# An antibody Fv against a MafI family immunity protein

## The starting design and its pose

The starting design was an antibody Fv directed at a MafI family immunity protein from Gammaproteobacteria. All structures and changes in binding described here were computed, not measured.

Target sequence: MNNLIEALNAGKRRGYEERCEIDGASFLFQYAIKKQNNLYYTYFFSVEESQMDVIEDDENEEIQTFRSLDEALSYLINRGAIVEKFSAIKNTLPF

Starting design: VH: EVQLVQSGAEVKKPGSSVKVSCKASGYTFTGYLLHWVRQAPGQGLEWIGEILALIDSTKYNQKFKDRATLTVDKSTSTAYMELSSLRSEDTAVYYCARFNTEPGRLGFDVWGQGTLVTVSS VL: DIQMTQSPSSVSASVGDRVTITCKASQSIGNYLAWYQQKPGKSPKLLIYKASNLQSGVPSRFSDSGSGTDFTLTISSLQPEDFATYFCQQYNFYSTTFGGGTKVEIK

Structure prediction before any mutation:
Amino acid sequence: MNNLIEALNAGKRRGYEERCEIDGASFLFQYAIKKQNNLYYTYFFSVEESQMDVIEDDENEEIQTFRSLDEALSYLINRGAIVEKFSAIKNTLPF
Amino acid sequence: EVQLVQSGAEVKKPGSSVKVSCKASGYTFTGYLLHWVRQAPGQGLEWIGEILALIDSTKYNQKFKDRATLTVDKSTSTAYMELSSLRSEDTAVYYCARFNTEPGRLGFDVWGQGTLVTVSS
Amino acid sequence: DIQMTQSPSSVSASVGDRVTITCKASQSIGNYLAWYQQKPGKSPKLLIYKASNLQSGVPSRFSDSGSGTDFTLTISSLQPEDFATYFCQQYNFYSTTFGGGTKVEIK
């Protein structure tokens, strides 16, 4: 809501991570967004947790840049993001 | 049950406007993209636009940008699509559809029943 | 805008036939592609999402192969209830586009 827009305009990073079971396997999903120099940067990461030790981090990362918030949010939503879950992110993501 | 229920069929004259409603139930309305798609008789699906109620974000197919308006009423969980300056080519079934954002379920999993809009003189 | 080119526009087939339908994207869409089935007078029904994942309740005779720009929907053994129109859809970017559709008809 307005807290997301205010945070991004202040240069703050927002996002979340979540774990889900899909067909009996545990998956980790990570979503982040920030605004820098009037551009919106998105981060998306997904991995089956049993494969985490053998997968290179950059192979499962998607980092994209958009001119508008609407484009950036639509991109993350198309990857499974739920915008109401976006919150302040600690230093746990490369973003 | 996740459901999208649309308003009834409309008959319109060229040059007029139509406003189709889509009432959502069974899920958190503001957190999902709601899309509008139309299908002319015997034709394929044509995307009109999308709306995210949480931030009043809209995006339109360039073809419709000057004539279509997507709005929501959050208090009733109802979306609206208004199309102005109607022509006979706008005769179509208009659908609303929810994009499911649950990881591993991505796609338009719930569609409204469709609203036939007929534009004739 | 990403254009989705779907072929053929129609196919005549008999029950038990193997049917293939292709979609080509004008640029890479990764695996962010869905397939829909639509019967006359009905809303579209999701069959496959994220290029390879079968929607719950969809028979295993439906499958997809491909990634990037070229995708193929296969019905391994056509059943009477499969006579319908099929659409592909890309959703990799902040807008979505549909293929033109393929009508599968009784031969």

Residues are numbered sequentially along each chain. The Fv sat across the target helix running from Leu69 to Arg79. Heavy-chain Leu33, Leu52, Phe99 and Thr101 gathered around target Ile77, while light-chain CDR-L1 and CDR-L3 met the end of the helix at Asn78 and Arg79. CDR-H2 also reached target Met1 and Val83, and CDR-H3 extended to the target strands at Cys20 and Phe29. Each mutant was made from, and compared with, the best design so far, called the reference.

## CDR-L1, CDR-L3 and CDR-H3 at the target helix

The light-chain p.Tyr32Asn mutant was predicted to bind the target worse. In CDR-L1, the tyrosine had hydrogen-bonded to target Glu62 and lain against Arg79. Asparagine was probably too short to do both, although the mutant could not be placed reliably.

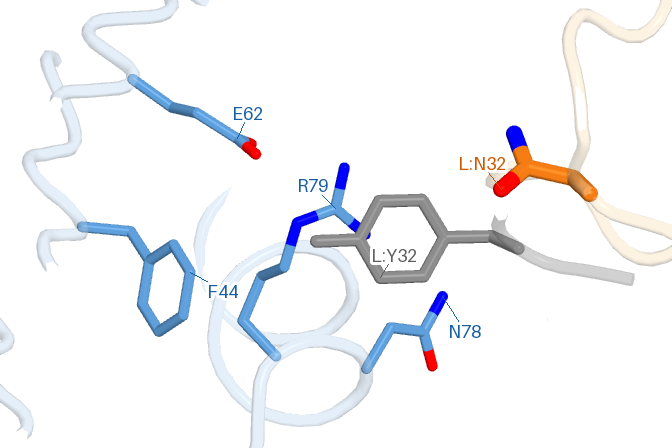
Light-chain p.Tyr32Asn, with the old side chain in gray, the new one in orange and target Phe44, Glu62, Asn78 and Arg79 in blue. The close-ups each come from a single predicted structure, whose polar contacts are dashed; the text follows the consensus of the predictions, so the two can differ.

Given light-chain p.Tyr32Asp, predicted binding dropped. An acid might have paired with target Arg79, but it also removed the ring and may have repelled Glu62. The pose was too uncertain to tell.

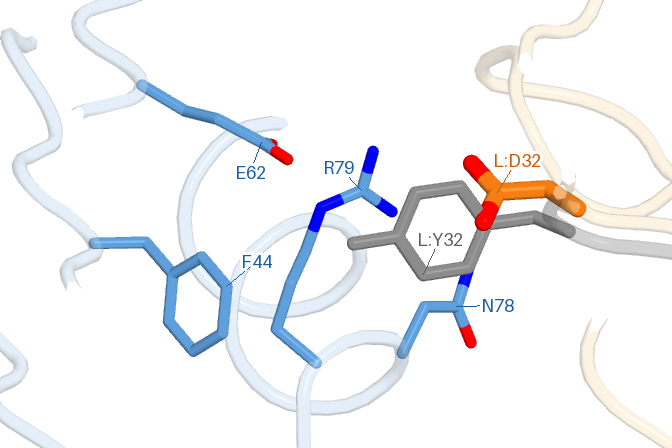
Light-chain p.Tyr32Asp, laid onto the reference pose, with target Phe44, Glu62, Asn78 and Arg79.

The heavy-chain p.Phe99Glu mutant was expected to bind less avidly than the reference. This CDR-H3 phenylalanine had covered target Ile77 and Asn78. No dependable pose emerged, but burying a charge beside an isoleucine is generally costly.

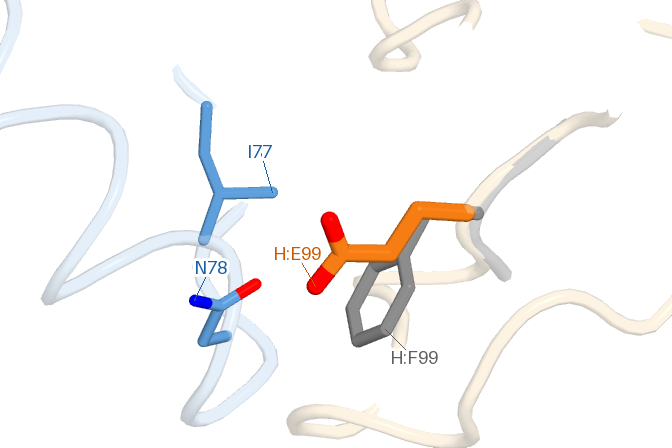
Heavy-chain p.Phe99Glu, superimposed on the reference pose, with target Ile77 and Asn78.

Following light-chain p.Tyr94Ile, the modelled complex showed essentially unchanged binding. Isoleucine kept this CDR-L3 position's contacts with target Phe66 and Glu71 and added Ser74, suggesting that a ring was not essential here. The reference retained tyrosine.

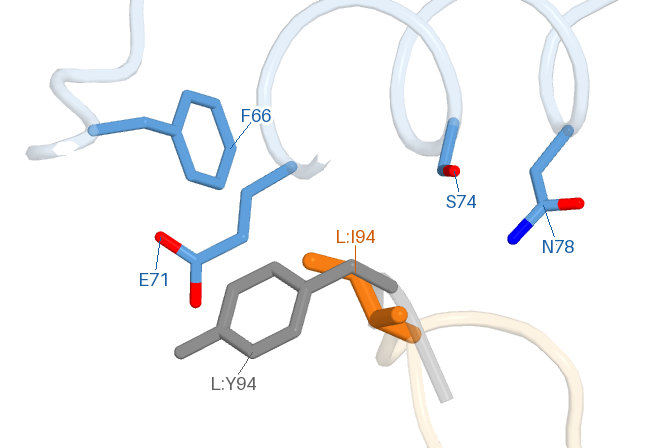
Light-chain p.Tyr94Ile beside target Phe66, Glu71, Ser74 and Asn78.

Heavy-chain p.Phe99Pro yielded a looser predicted binder, with no well-defined pose. Proline probably could not replace the ring's cover over target Ile77 and Asn78, and it may also have distorted the base of the loop.

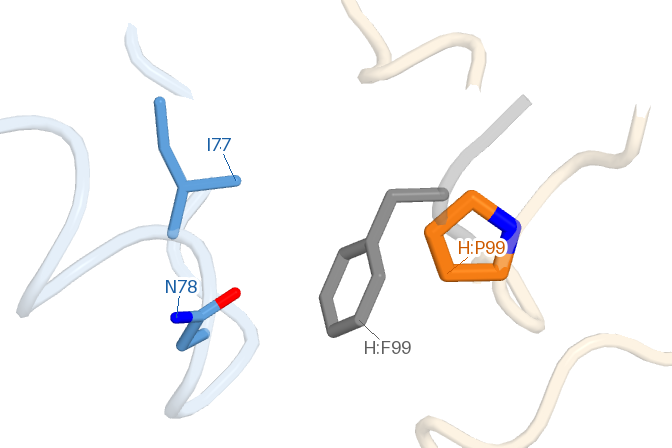
Heavy-chain p.Phe99Pro with target Ile77 and Asn78.

The heavy-chain p.Phe99Leu mutant was computed to bind worse. Its contacts were unresolved, but since leucine is also nonpolar, the surface at target Ile77 and Asn78 seemed to need the ring's size or flat shape as well as its hydrophobicity.

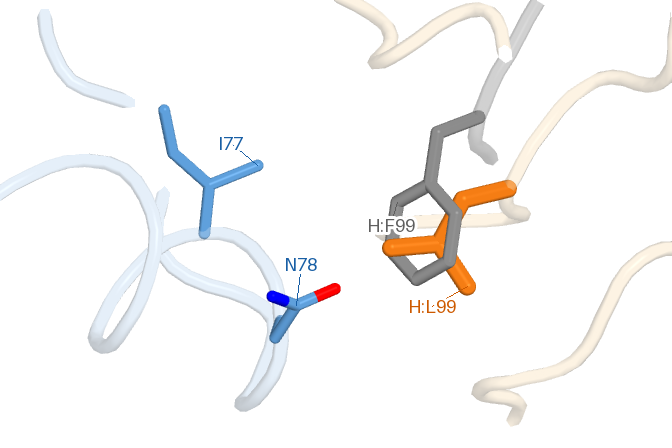
Heavy-chain p.Phe99Leu with target Ile77 and Asn78.

With light-chain p.Asn92Ile, predicted binding fell. This CDR-L3 asparagine had hydrogen-bonded to target Arg79 through both its backbone and its side chain. Isoleucine cannot form the side-chain bond, a plausible cause that the uncertain structure could not confirm.

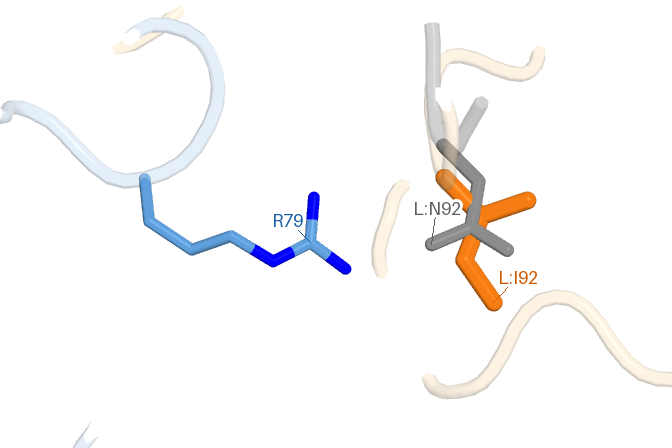
Light-chain p.Asn92Ile beside target Arg79.

## CDR-H2 and the start of the helix

The heavy-chain p.Ile55Trp mutant was expected to bind less avidly than the reference. Isoleucine had nestled against target Met1 and Leu73. The much larger indole may not have fitted this nonpolar patch, though its placement remained unclear.

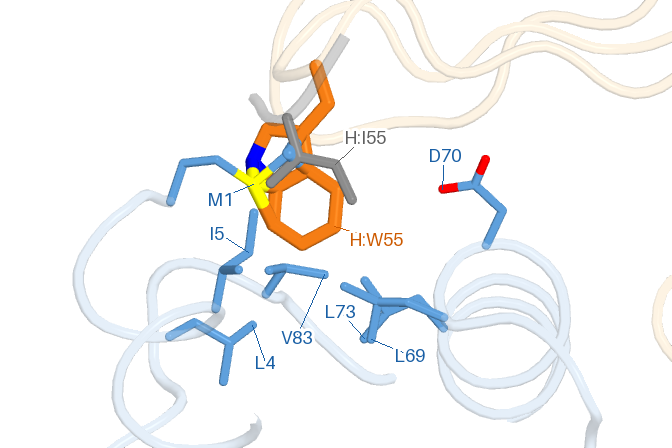
Heavy-chain p.Ile55Trp with target Met1, Leu4, Ile5, Leu69, Asp70, Leu73 and Val83.

Following heavy-chain p.Ser57Phe, the complex showed about the same predicted binding. Serine's hydrogen bond to target Asp70 gave way to ring contacts with Asp70 and Ser74, and heavy-chain Thr101 lost touch with target Gly80. Gains and losses apparently balanced, and the mutation was not kept.

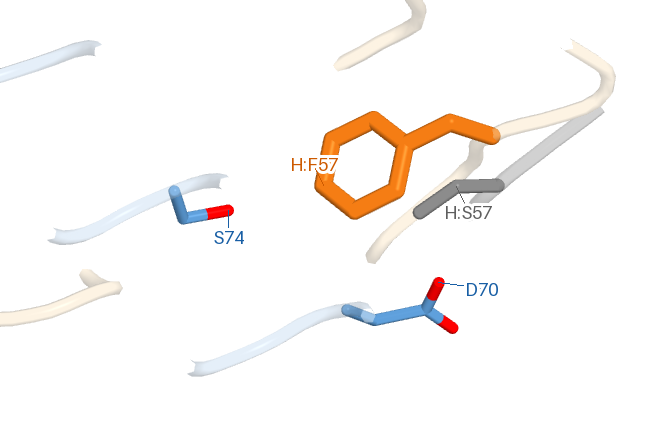
Heavy-chain p.Ser57Phe beside target Asp70 and Ser74.

Heavy-chain p.Thr58His yielded a far tighter predicted binder, which became the reference. Threonine and histidine alike only grazed target Asp70, so direct contacts did not explain the gain.

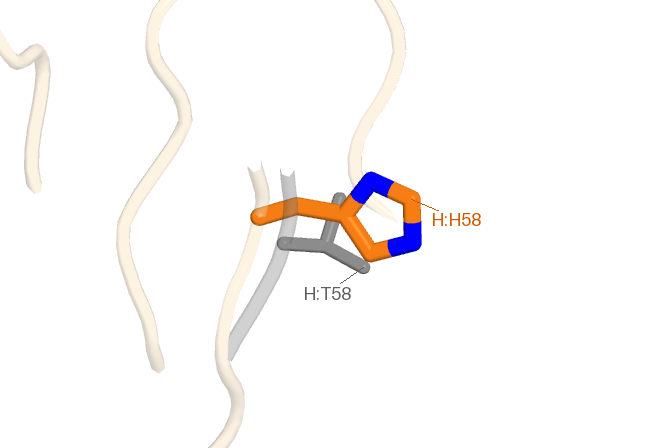
Heavy-chain p.Thr58His, with no target residue near enough to be drawn.

## The target strands and the neighboring helical surface

The heavy-chain p.Pro103Asn mutant was predicted to bind better, and the mutation joined His58 in the reference. In CDR-H3, proline had rested on target Cys20, whereas asparagine merely brushed Cys20 and Ile22. These contacts did not account for the improvement; freeing the loop from proline's constraint was one possibility.

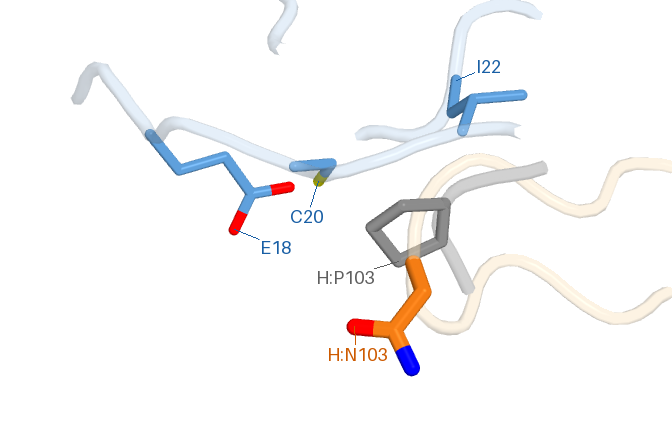
Heavy-chain p.Pro103Asn with target Glu18, Cys20 and Ile22.

Given heavy-chain p.Ile55Phe, computed binding dropped. Isoleucine had contacted target Leu73 in this reference. Phenylalanine reached Met1, Leu4 and Val83 as well, and heavy-chain Leu52 gained a contact with target Ile77. The wider contact did not explain the loss, but together with the tryptophan result it suggested that this site accommodated aromatic bulk poorly.

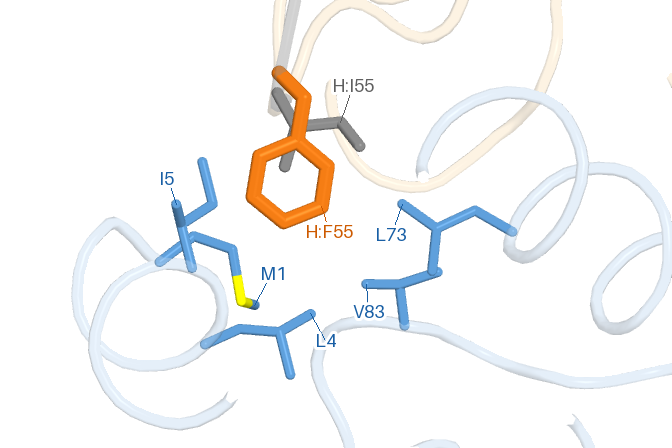
Heavy-chain p.Ile55Phe with target Met1, Leu4, Ile5, Leu73 and Val83.

The light-chain p.Lys50Ser mutant was expected to bind about as well as the reference. The CDR-L2 lysine had only skimmed target Phe29, and serine made no lasting contact. Elsewhere, heavy-chain Ile55 picked up target Leu69, while heavy-chain Leu106 lost target Arg79. The position seemed peripheral, and lysine stayed.

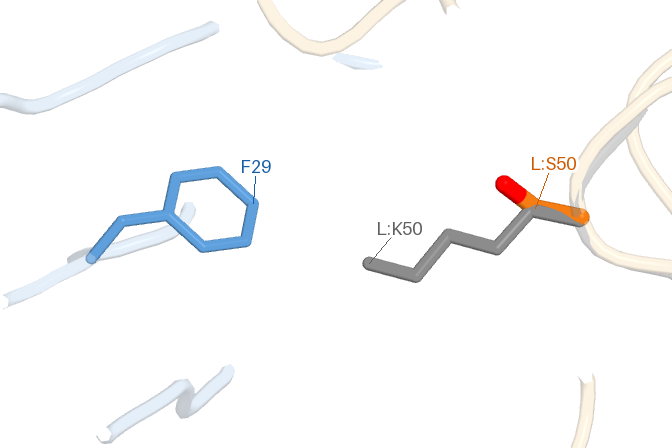
Light-chain p.Lys50Ser with target Phe29.

Following light-chain p.Tyr32Asn, now made in the updated reference, the modelled complex showed severely impaired binding. Here tyrosine had hydrogen-bonded to both target Glu62 and Arg79 while lying against the arginine. The mutant had no trustworthy pose, but a short amide presumably could not bridge the two.

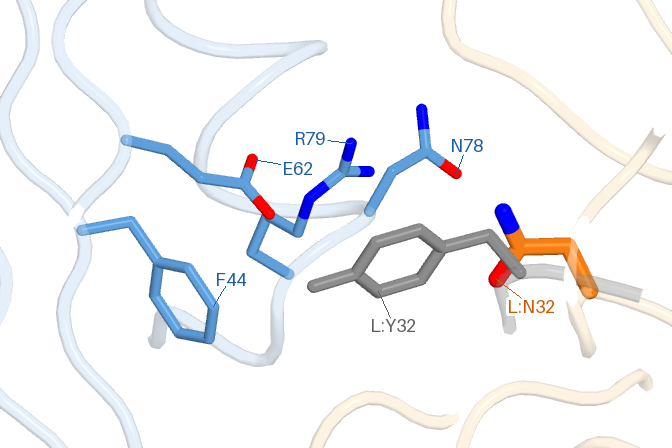
Light-chain p.Tyr32Asn with target Phe44, Glu62, Asn78 and Arg79.

Heavy-chain p.Phe99Gln yielded a far looser predicted binder, whose position on the target was uncertain. A neutral polar residue thus joined the charged and aliphatic replacements in falling short, strengthening the inference that target Ile77 and Asn78 favored an aromatic face.

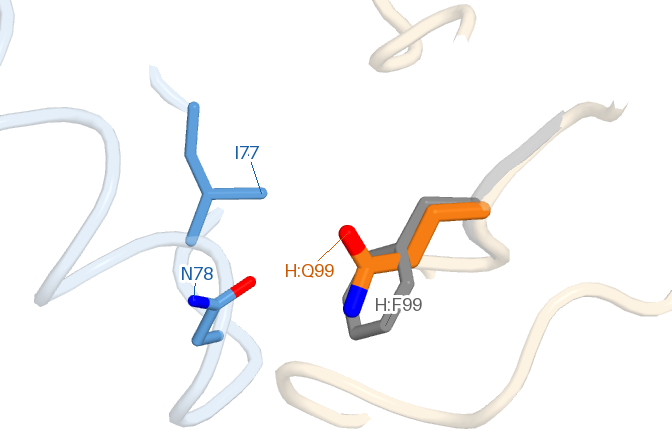
Heavy-chain p.Phe99Gln, laid onto the reference pose, with target Ile77 and Asn78.

The heavy-chain p.Leu33Tyr mutant was computed to bind far worse. Tyrosine preserved this CDR-H1 leucine's contact with target Ile77 and added a hydrogen bond to Ser74, so the contacts offered no explanation. The larger side chain may have crowded the residues around Ile77.

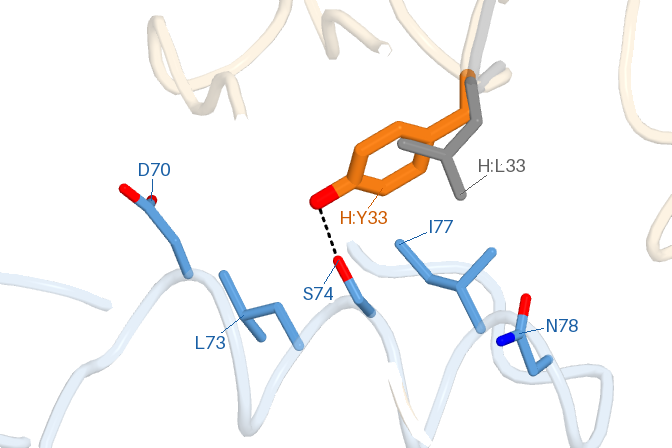
Heavy-chain p.Leu33Tyr with target Asp70, Leu73, Ser74, Ile77 and Asn78.

With light-chain p.Tyr32Asp in the updated reference, predicted binding fell steeply, and the complex could not be modelled with confidence. Both short polar replacements had now lost out in both backgrounds, consistent with a need for tyrosine's reach to target Glu62 and its ring against Arg79.

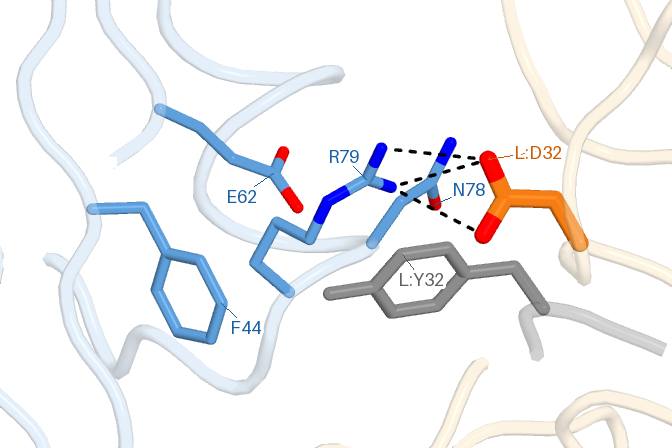
Light-chain p.Tyr32Asp with target Phe44, Glu62, Asn78 and Arg79.

The heavy-chain p.Gly104Lys mutant was expected to bind far more avidly than the reference, and replaced it. In CDR-H3, glycine had scarcely reached target Cys20. Lysine lay along target Cys20, Ile22, Phe29 and Gly80, formed a salt bridge with Glu18, and hydrogen-bonded to Tyr31 and the backbone of Gly80. Its hydrocarbon stem and charged tip probably suited this nonpolar patch bordered by polar groups. Meanwhile, heavy-chain Leu54 gained contact with target Met1, and light-chain Asn92 lost its backbone hydrogen bond to target Arg79.

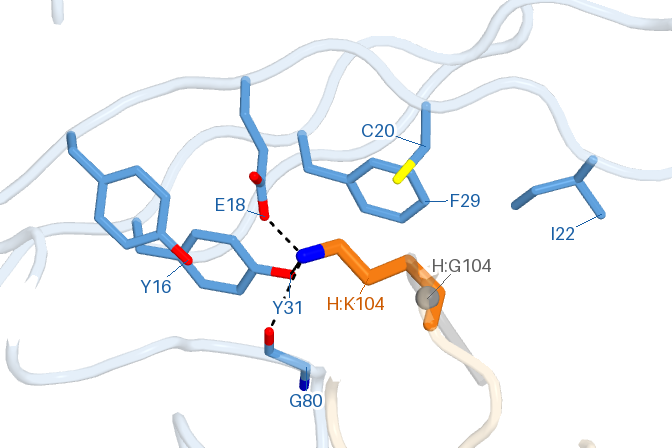
Heavy-chain p.Gly104Lys with target Tyr16, Glu18, Cys20, Ile22, Phe29, Tyr31 and Gly80.

## The interface as a whole

The best design overall carried heavy-chain p.Thr58His + p.Pro103Asn + p.Gly104Lys and an unchanged light chain. It was predicted to bind far better than the start, with a confidently modelled interface.

Final design: VH: EVQLVQSGAEVKKPGSSVKVSCKASGYTFTGYLLHWVRQAPGQGLEWIGEILALIDSHKYNQKFKDRATLTVDKSTSTAYMELSSLRSEDTAVYYCARFNTENKRLGFDVWGQGTLVTVSS VL: DIQMTQSPSSVSASVGDRVTITCKASQSIGNYLAWYQQKPGKSPKLLIYKASNLQSGVPSRFSDSGSGTDFTLTISSLQPEDFATYFCQQYNFYSTTFGGGTKVEIK

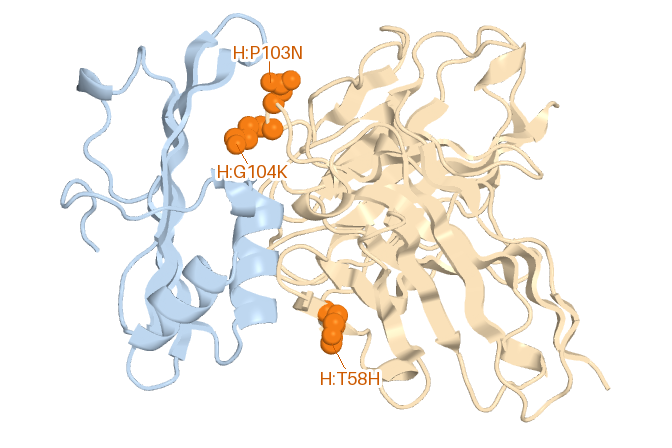
The final complex, with the target in pale blue, the binder in pale orange and the side chains that differ from the start as orange spheres.

On the target helix, the predictions favored heavy-chain Phe99 over target Ile77 and Asn78, with aliphatic residues at heavy-chain positions 33 and 55. Around target Arg79, they favored the ring and hydroxyl of light-chain Tyr32 and the hydrogen-bonding amide of light-chain Asn92. At the strands, they favored a long, positively charged side chain, heavy-chain Lys104, crossing the nonpolar patch to target Glu18. Heavy-chain His58 and Asn103 were also preferred, for reasons the contacts left open.

Light-chain positions 50 and 94 and heavy-chain position 57 each tolerated the one replacement tried, without predicted benefit. The predictions argued against removing the rings of heavy-chain Phe99 or light-chain Tyr32, making light-chain Asn92 nonpolar, or putting bulky aromatics at heavy-chain positions 33 and 55, even where these added contacts.